Engineer: The target is an anti-sigma factor antagonist from Actinoplanes: MSEQYLSVSVEQVAPAVTVLTPIGEIDRDSSPALAEAAEPPLDADGCRLIVDLSGVTFCDSAGINLLFRLHRRVAARGGAVSVAGARGIVLQALTVINMSRMLSMHPTLDEAVREATA

The starting design is a nanobody, numbered sequentially along its chain: DVQLVESGGGLVNPGGSLRLSCAASGRTSSILIMGWFRQAPGKEREFVVAIFWSGSTIDAVSLEGRFTISRDNAKNTVYLQINSLRPEDTAVYYCASSQEYAYGGPPRPEHVNYWGQGTLVTVSS

The predicted pose of the binder on its target:
Amino acid sequence: MSEQYLSVSVEQVAPAVTVLTPIGEIDRDSSPALAEAAEPPLDADGCRLIVDLSGVTFCDSAGINLLFRLHRRVAARGGAVSVAGARGIVLQALTVINMSRMLSMHPTLDEAVREATA
Amino acid sequence: DVQLVESGGGLVNPGGSLRLSCAASGRTSSILIMGWFRQAPGKEREFVVAIFWSGSTIDAVSLEGRFTISRDNAKNTVYLQINSLRPEDTAVYYCASSQEYAYGGPPRPEHVNYWGQGTLVTVSS
């Protein structure tokens, strides 16, 4: 049993650049909260969406599938999704599935923001 | 820097209905969830109902479905329809918005980022 629930925050850090910050564990039960946080920025064309995974301690197939779905929705509107700060077992899982072939991955949030605002 | 402006409060007879509205302006792209709290005289501010951008809602269990929230995303406005009003519904109703949500529970006042100034609803006894 997880010792903490998922919390999610949203912040627009530049025009058309939004950071989603989940903290905790992403699984089938909690991933809808992350999906809800993505909805406001997805309403705009050209949105650059950054998912900061630095506070995420677990991400199963439901969480990974959500990231792919966000990628497809954002790309369909001319935007891009990237992930930042994945570490430990989450980074290992993303590496095994070769996530970087689908969307940009950055070691830190600062690097992701710099790319999104370049 | 989100501003919330409520309207629609007033005096109503028991059994009546009211519709409150809350218009948001400013940095609305950072709003994850909007909703309503209320504070009756001598009581703590309590959660009533909230709505996500998608239209998904969170309701306070004790309110028996008499409170319905809806939204108009084009206007950044949420509405609270209050039906079958009772004297115990007398309170100041506050619009609230937050950039964050913790899975597993109702929104709490300490996690609200922005409050409206409140609109008074009085149900005659």
């Amino acid at each position: 049993m997880s010792e903490q629930y998922l919390s999610v925050s949203v912040e627009q850090v530049a025009p058309a650049v939004t950071v989603l910050t989940p903290i905790g564990e992403i699984d089938r039960d909690s991933s809808p909260a992350l999906a809800e946080a993505a909805e406001p920025p997805l309403d705009a064309d050209g949105c650059r969406l950054i998912v900061d995974l630095s506070g995420v301690t677990f991400c199963d197939s439901a969480g990974i599938n959500l990231l792919f779905r966000l990628h497809r929705r954002v790309a369909a509107r001319g935007g891009a999704v990237s992930v930042a700060g994945a570490r430990g077992i989450v980074l290992q899982a993303l590496t095994v599935i070769n996530m970087s072939r689908m969307l940009s991955m950055h070691p830190t949030l600062d690097e992701a923001v710099r790319e999104a605002t370049a | 820097d989100v501003q919330l402006v409520e309207s629609g409060g007033g005096l109503v007879n028991p059994g009546g209905s009211l519709r409150l509205s809350c218009a948001a302006s400013g940095r609305t792209s950072s709003i994850l969830i909007m909703g309503w709290f209320r504070q009756a005289p001598g009581k703590e501010r309590e959660f009533v109902v909230a709505i996500f951008w998608s239209g998904s809602t969170i309701d306070a269990v004790s309110l028996e479905g008499r409170f319905t929230i809806s939204r108009d995303n084009a206007k950044n406005t949420v509405y609270l329809q209050i039906n079958s009003l009772r004297p115990e519904d007398t309170a100041v109703y506050y619009c609230a918005s937050s950039q964050e949500y913790a899975y597993g529970g109702p929104p709490r006042p300490e996690h609200v980022n922005y409050w409206g100034q409140g609109t008074l609803v009085t149900v005659s006894s």

How does it sit?

Analyst: CDR3 lies along a target strand, with binder Gln99, Tyr101 and Tyr103 making backbone hydrogen bonds to target Val10, Val8 and Leu6. CDR1 reaches target Gln12 and Ala37. CDR2 meets an acidic helix, where binder Ser54 and Ser56 hydrogen-bond to Glu36. All structures here are computed rather than measured, and each effect reflects how a structure prediction model scores the interface. The best design so far is the reference.

Engineer: Binder Trp53, in CDR2, rests against target Glu39, Pro40 and Asp43. What does Trp53Arg do?

Analyst: Predicted affinity falls sharply, and the model cannot place the binder with confidence. Arginine might seem suited to those acids, but it probably cannot replace a broad ring lying on proline.

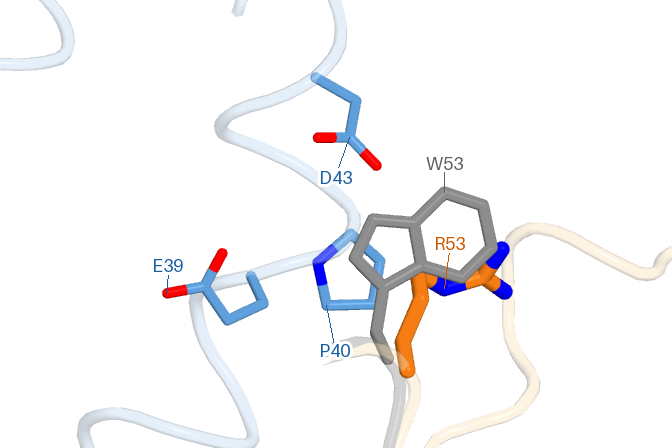
Trp53Arg by target Glu39, Pro40 and Asp43, with the old side chain gray, the new one orange and target residues blue. Each close-up shows one of several predicted models, with close polar atoms joined by dashes; the text counts only contacts that most of the models share.

Engineer: In CDR3, Tyr101 pairs with target Val8 and covers Ala33. How about Tyr101Glu?

Analyst: It is predicted to be strongly deleterious, with no reliable pose. Glutamate could keep the backbone pairing, so the likelier problem is trading a ring for a charge beside nonpolar residues.

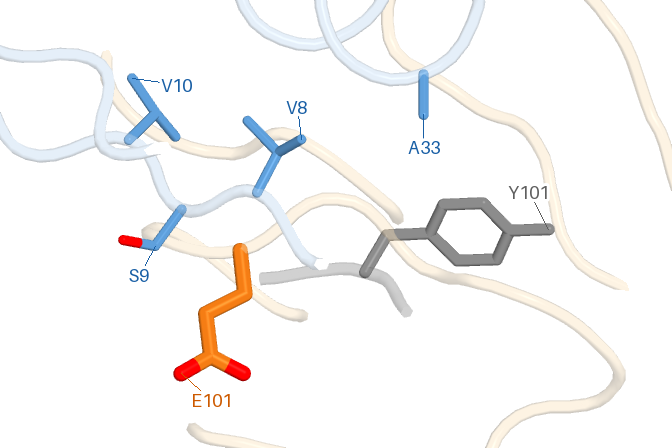
Tyr101Glu, laid onto the reference pose, with target Val8, Ser9, Val10 and Ala33.

Engineer: Binder Ser30 hydrogen-bonds to the target's Gln12 backbone, and Phe52 leans on its Glu36. What about Ser30Asp with Phe52Ile?

Analyst: Predicted binding is greatly reduced, and the placement becomes uncertain. Aspartate adds negative charge near an acidic target and isoleucine removes a flat ring; either could be responsible.

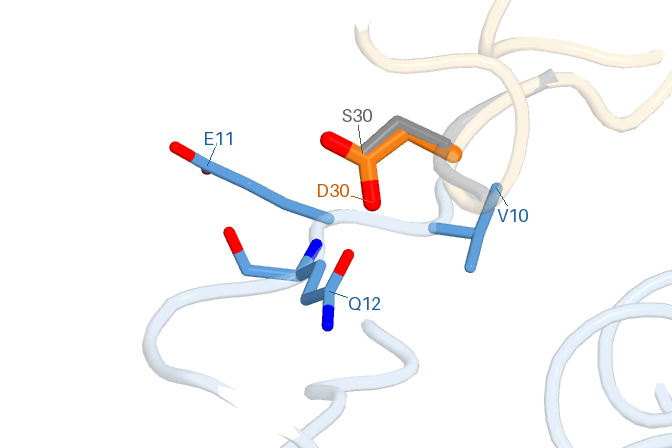
Ser30Asp, laid onto the reference pose, with target Val10, Glu11 and Gln12.

Engineer: His111, in CDR3, has no steady contact with the target. Does His111Gln matter?

Analyst: The predicted effect is positive, and this candidate becomes the reference. Gln111 only grazes target Gln4, while binder Arg27 loses its hydrogen bond to the Gln12 backbone. The contacts don't explain the gain.

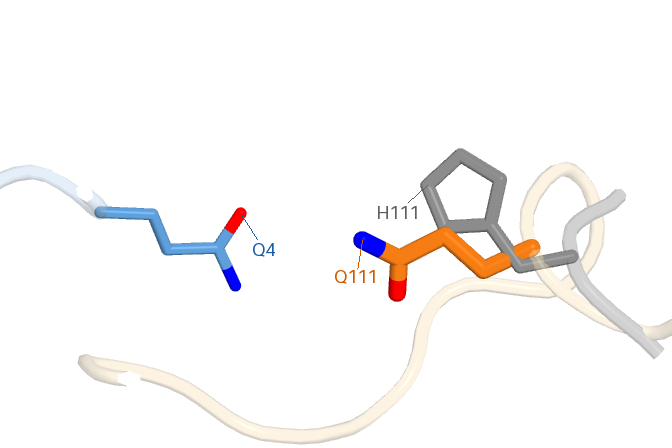
His111Gln with target Gln4.

Engineer: Take Ser30Thr, Phe52Arg and Trp53Thr together. The old residues meet the target's Gln12 backbone, Glu36, and the patch around Pro40, respectively.

Analyst: The predicted effect is strongly negative, and no dependable pose emerges. Removing both CDR2 rings plausibly strips the packing from the helix, though the changes cannot be separated.

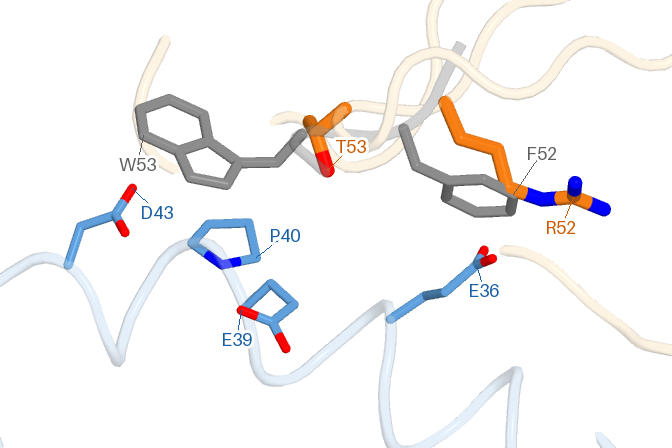
Trp53Thr and Phe52Arg with target Glu36, Glu39, Pro40 and Asp43.

Engineer: Binder Tyr103 touches target Tyr5, Asp29 and Ser30, besides pairing with Leu6. What happens with Tyr103Val?

Analyst: It is predicted to be neutral, so the reference stays. Valine gives up the ring's contacts, keeps the backbone bond and nestles against Leu6. Strand pairing may matter more here than side-chain size.

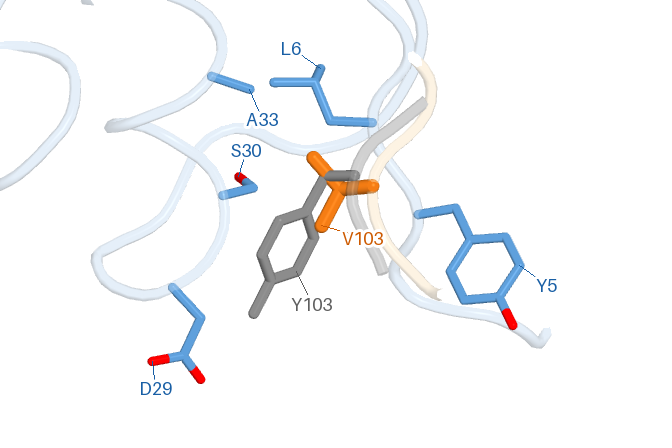
Tyr103Val with target Tyr5, Leu6, Asp29, Ser30 and Ala33.

Engineer: What about Phe52Glu alone, replacing the ring against target Glu36?

Analyst: Predicted affinity drops steeply, leaving no trustworthy pose. The ring is gone, and the new acid would presumably repel Glu36.

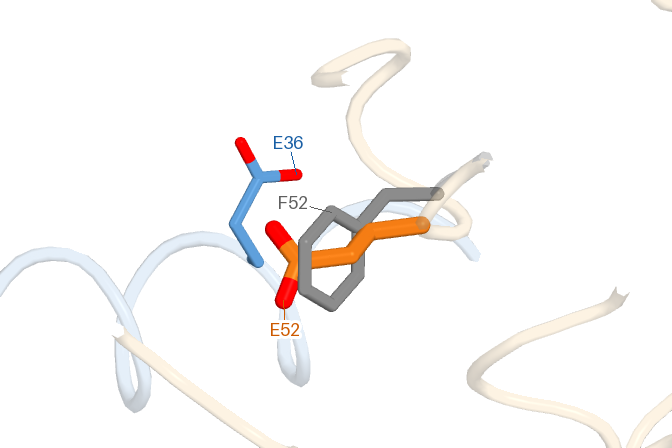
Phe52Glu, laid onto the reference pose, with target Glu36.

Engineer: And Phe52His, putting a different ring against that glutamate?

Analyst: This too is predicted to be highly deleterious, and the binder's position is unresolved. Histidine is smaller and more polar, so a ring alone seems insufficient.

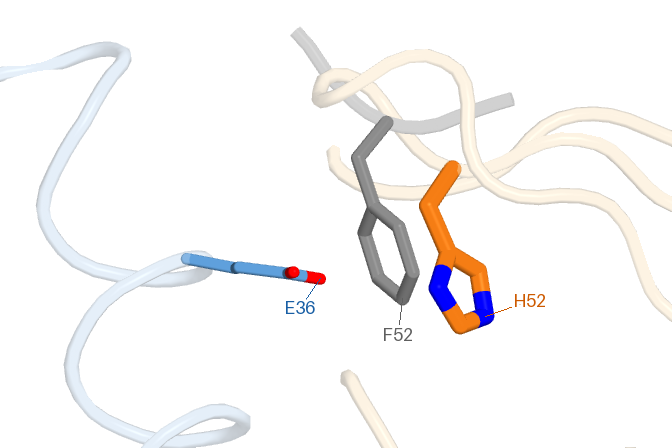
Phe52His with target Glu36.

Engineer: Consider Ser54Trp, Tyr103Lys and Gly104Tyr. Ser54 bonds to target Glu36, Tyr103 pairs with Leu6 and touches Tyr5, Asp29 and Ser30, and Gly104 brushes Ser2 and Gln4.

Analyst: Predicted binding is much reduced, with no convincing arrangement. Losing the serine hydroxyl or crowding the loop at the glycine could explain it, but no change is isolated.

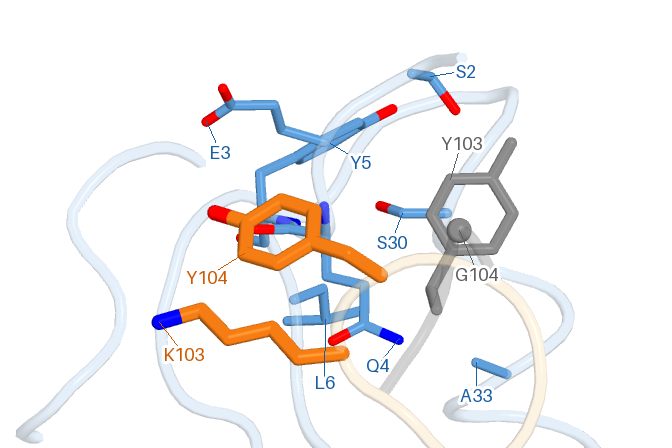
Tyr103Lys and Gly104Tyr, laid onto the reference pose, with target Ser2 through Leu6, Ser30 and Ala33.

Engineer: Binder Ile31 lightly touches target Val10 and Pro40, Phe52 sits on Glu36, and Gln111 grazes Gln4. How do Ile31Met, Phe52Lys and Gln111Leu fare?

Analyst: Together they have a large negative predicted effect, and the pose is uncertain. Lysine could in principle pair with Glu36, but that doesn't rescue this combination. Losing phenylalanine is one suspect.

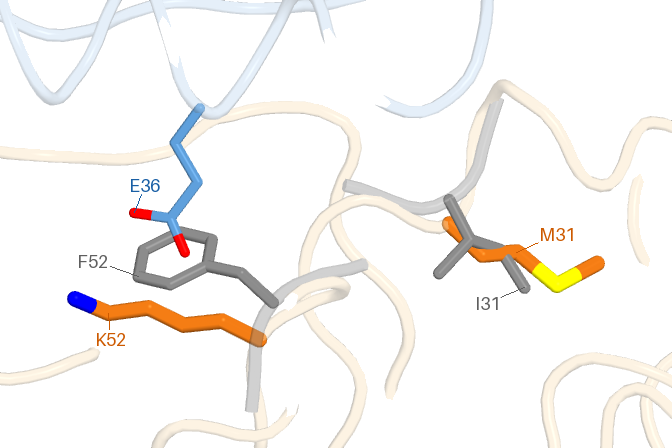
Phe52Lys and Ile31Met with target Glu36.

Engineer: Phe52Tyr adds only a hydroxyl to the ring on target Glu36. What follows?

Analyst: Predicted affinity falls a long way, again without a credible pose. Since glutamate, histidine and tyrosine each do this alone, I infer a snug site that wants a nonpolar ring of phenylalanine's size.

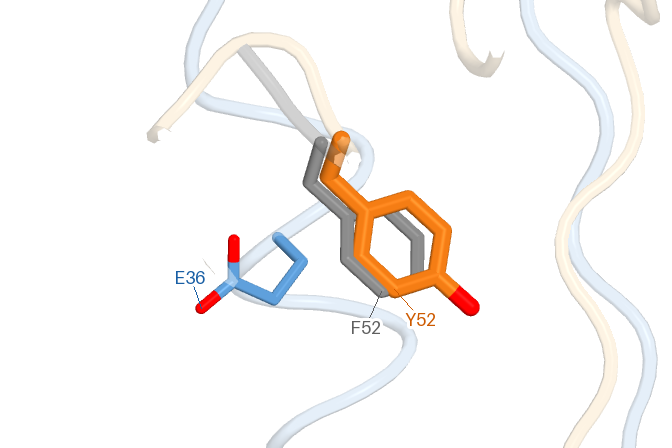
Phe52Tyr with target Glu36.

Engineer: Leu32, in CDR1, contacts target Ala37. In CDR3, Gly104 skims target Ser2 and Gln4, and Gly105 skims Gln4. What about Leu32Val, Gly104Pro and Gly105Trp?

Analyst: The set is predicted to be severely deleterious, and the model settles on no pose. Valine may fall short of Ala37, or the loop may need backbone angles that glycine allows.

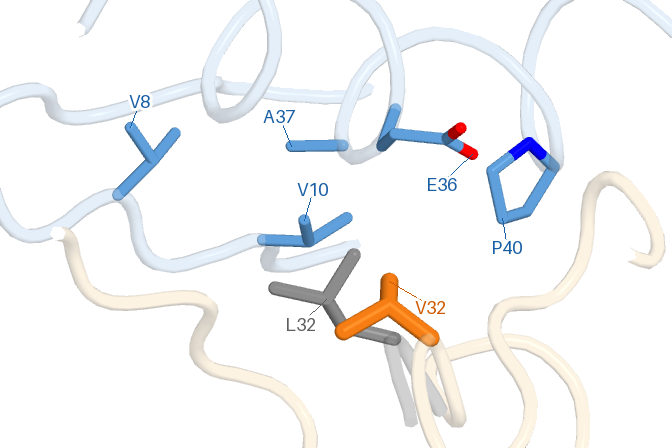
Leu32Val with target Val8, Val10, Glu36, Ala37 and Pro40.

Engineer: Ser29, also in CDR1, hydrogen-bonds to target Gln12. What does Ser29Val do?

Analyst: Predicted binding is sharply reduced, and the placement is unreliable. Valine has no hydroxyl to make that bond, and its branching may also crowd the loop.

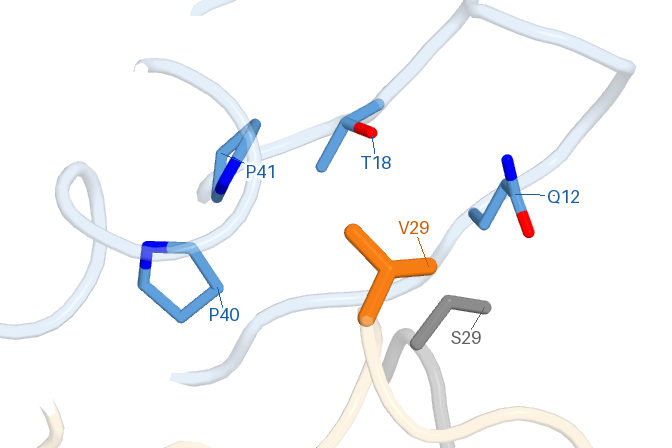
Ser29Val with target Gln12, Thr18, Pro40 and Pro41.

Engineer: Now Glu100Ile, Ala102Val and Tyr103Gln, along CDR3. Glu100 lies on target Ser9, Ala102 on Gln4 and Ser7, and Tyr103 on Tyr5, Asp29 and Ser30 while pairing with Leu6.

Analyst: Predicted affinity rises, making this the new reference. Ile100 keeps Ser9, and Val102 rests on Ser7. Gln103 retains the Leu6 pairing, hydrogen-bonds to the Asp29 backbone and touches target Ser30 and Ala33. Beta-branched residues favor strands, and shedding a negative charge may suit this acidic target, but the credit belongs to the set.

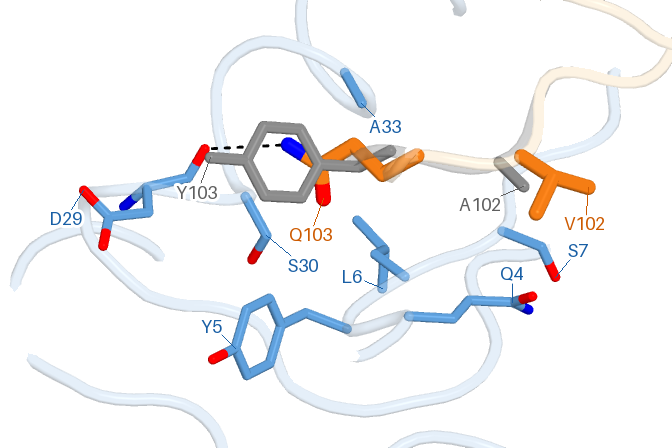
Tyr103Gln and Ala102Val with target Gln4 through Ser7, Asp29, Ser30 and Ala33.

Engineer: In this reference, Trp53 covers target Glu39, Pro40 and Asp43, and also hydrogen-bonds to Asp43. How does Trp53Arg fare here?

Analyst: The predicted effect is again strongly negative, with no secure pose. Seeing this in both backgrounds suggests that opposite charge cannot substitute for tryptophan's packing.

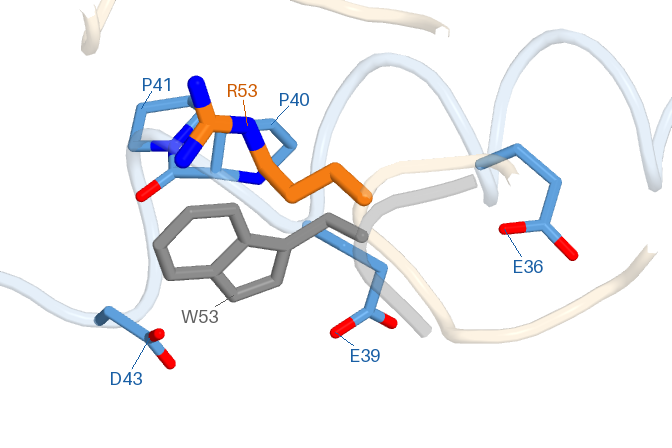
Trp53Arg, laid onto the reference pose, with target Glu36, Glu39, Pro40, Pro41 and Asp43.

Engineer: Ile31, in CDR1, makes only glancing contact with target Val10 and Pro40. What about Ile31Gln?

Analyst: Predicted affinity falls markedly. Gln31 has no lasting target contact, and binder Gln103 loses its packing on Ala33. Such small losses hardly explain the drop; perhaps isoleucine helps hold the loops in shape.

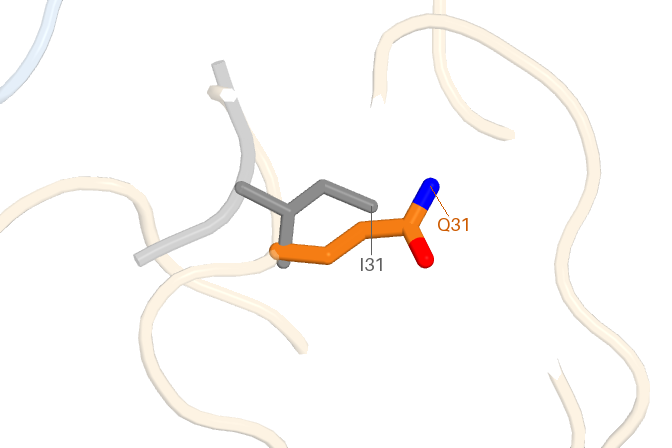
Ile31Gln, with no target residue close enough to be drawn.

Engineer: Binder Gln99 hydrogen-bonds to the target's Val10 backbone and packs against that residue. Gln103 bonds to the Leu6 and Asp29 backbones and touches Ser30 and Ala33. What of Gln99Asn with Gln103Val?

Analyst: The pair is predicted to be beneficial and is carried forward. Asn99 preserves the Val10 contacts with a shorter side chain. Val103 gives up Asp29, Ser30 and Ala33, but keeps the Leu6 pairing and packs against Leu6. A better-ordered strand is plausible, though valine was neutral against tyrosine earlier and neither change is isolated here.

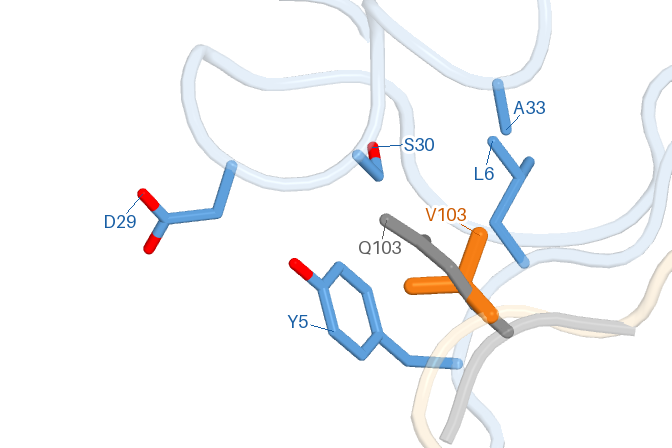
Gln103Val with target Tyr5, Leu6, Asp29, Ser30 and Ala33.

Engineer: Which design is best overall?

Analyst: That last candidate: DVQLVESGGGLVNPGGSLRLSCAASGRTSSILIMGWFRQAPGKEREFVVAIFWSGSTIDAVSLEGRFTISRDNAKNTVYLQINSLRPEDTAVYYCASSNIYVVGGPPRPEQVNYWGQGTLVTVSS

It carries Gln99Asn, Glu100Ile, Ala102Val, Tyr103Val and His111Gln, all in CDR3. Predicted binding is greatly improved over the start, and the modelled interface is confident.

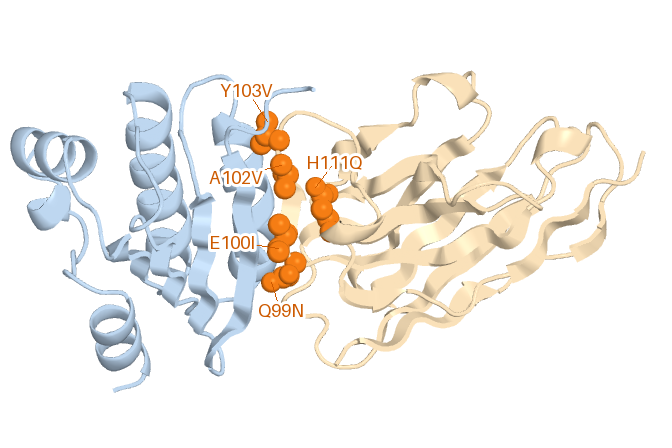
The final complex, with the target pale blue, the binder pale orange and side chains that differ from the start as orange spheres.

Engineer: So what does this target want from a binder?

Analyst: The predictions favor a CDR3 strand whose residues 99, 101 and 103 pair with target Val10, Val8 and Leu6. They favor tyrosine at 101, covering Ala33, and beta-branched side chains at 100, 102 and 103, though those gains come only in combinations.

On the helix, they favor Phe52 against Glu36 and Trp53 across Glu39, Pro40 and Asp43. Ser54 and Ser56 keep their hydrogen bonds to Glu36 and Leu32 keeps its contact with Ala37, though none is tested alone. In CDR1, the preference is for small hydroxyl side chains at 29 and 30 toward Gln12, with clearer evidence at 29, and for nonpolar Ile31.

They argue against exchanging the rings at 52, 53 or 101 for charged residues, against even a small polar addition at 52, and, less certainly, against replacing the glycines at 104 and 105.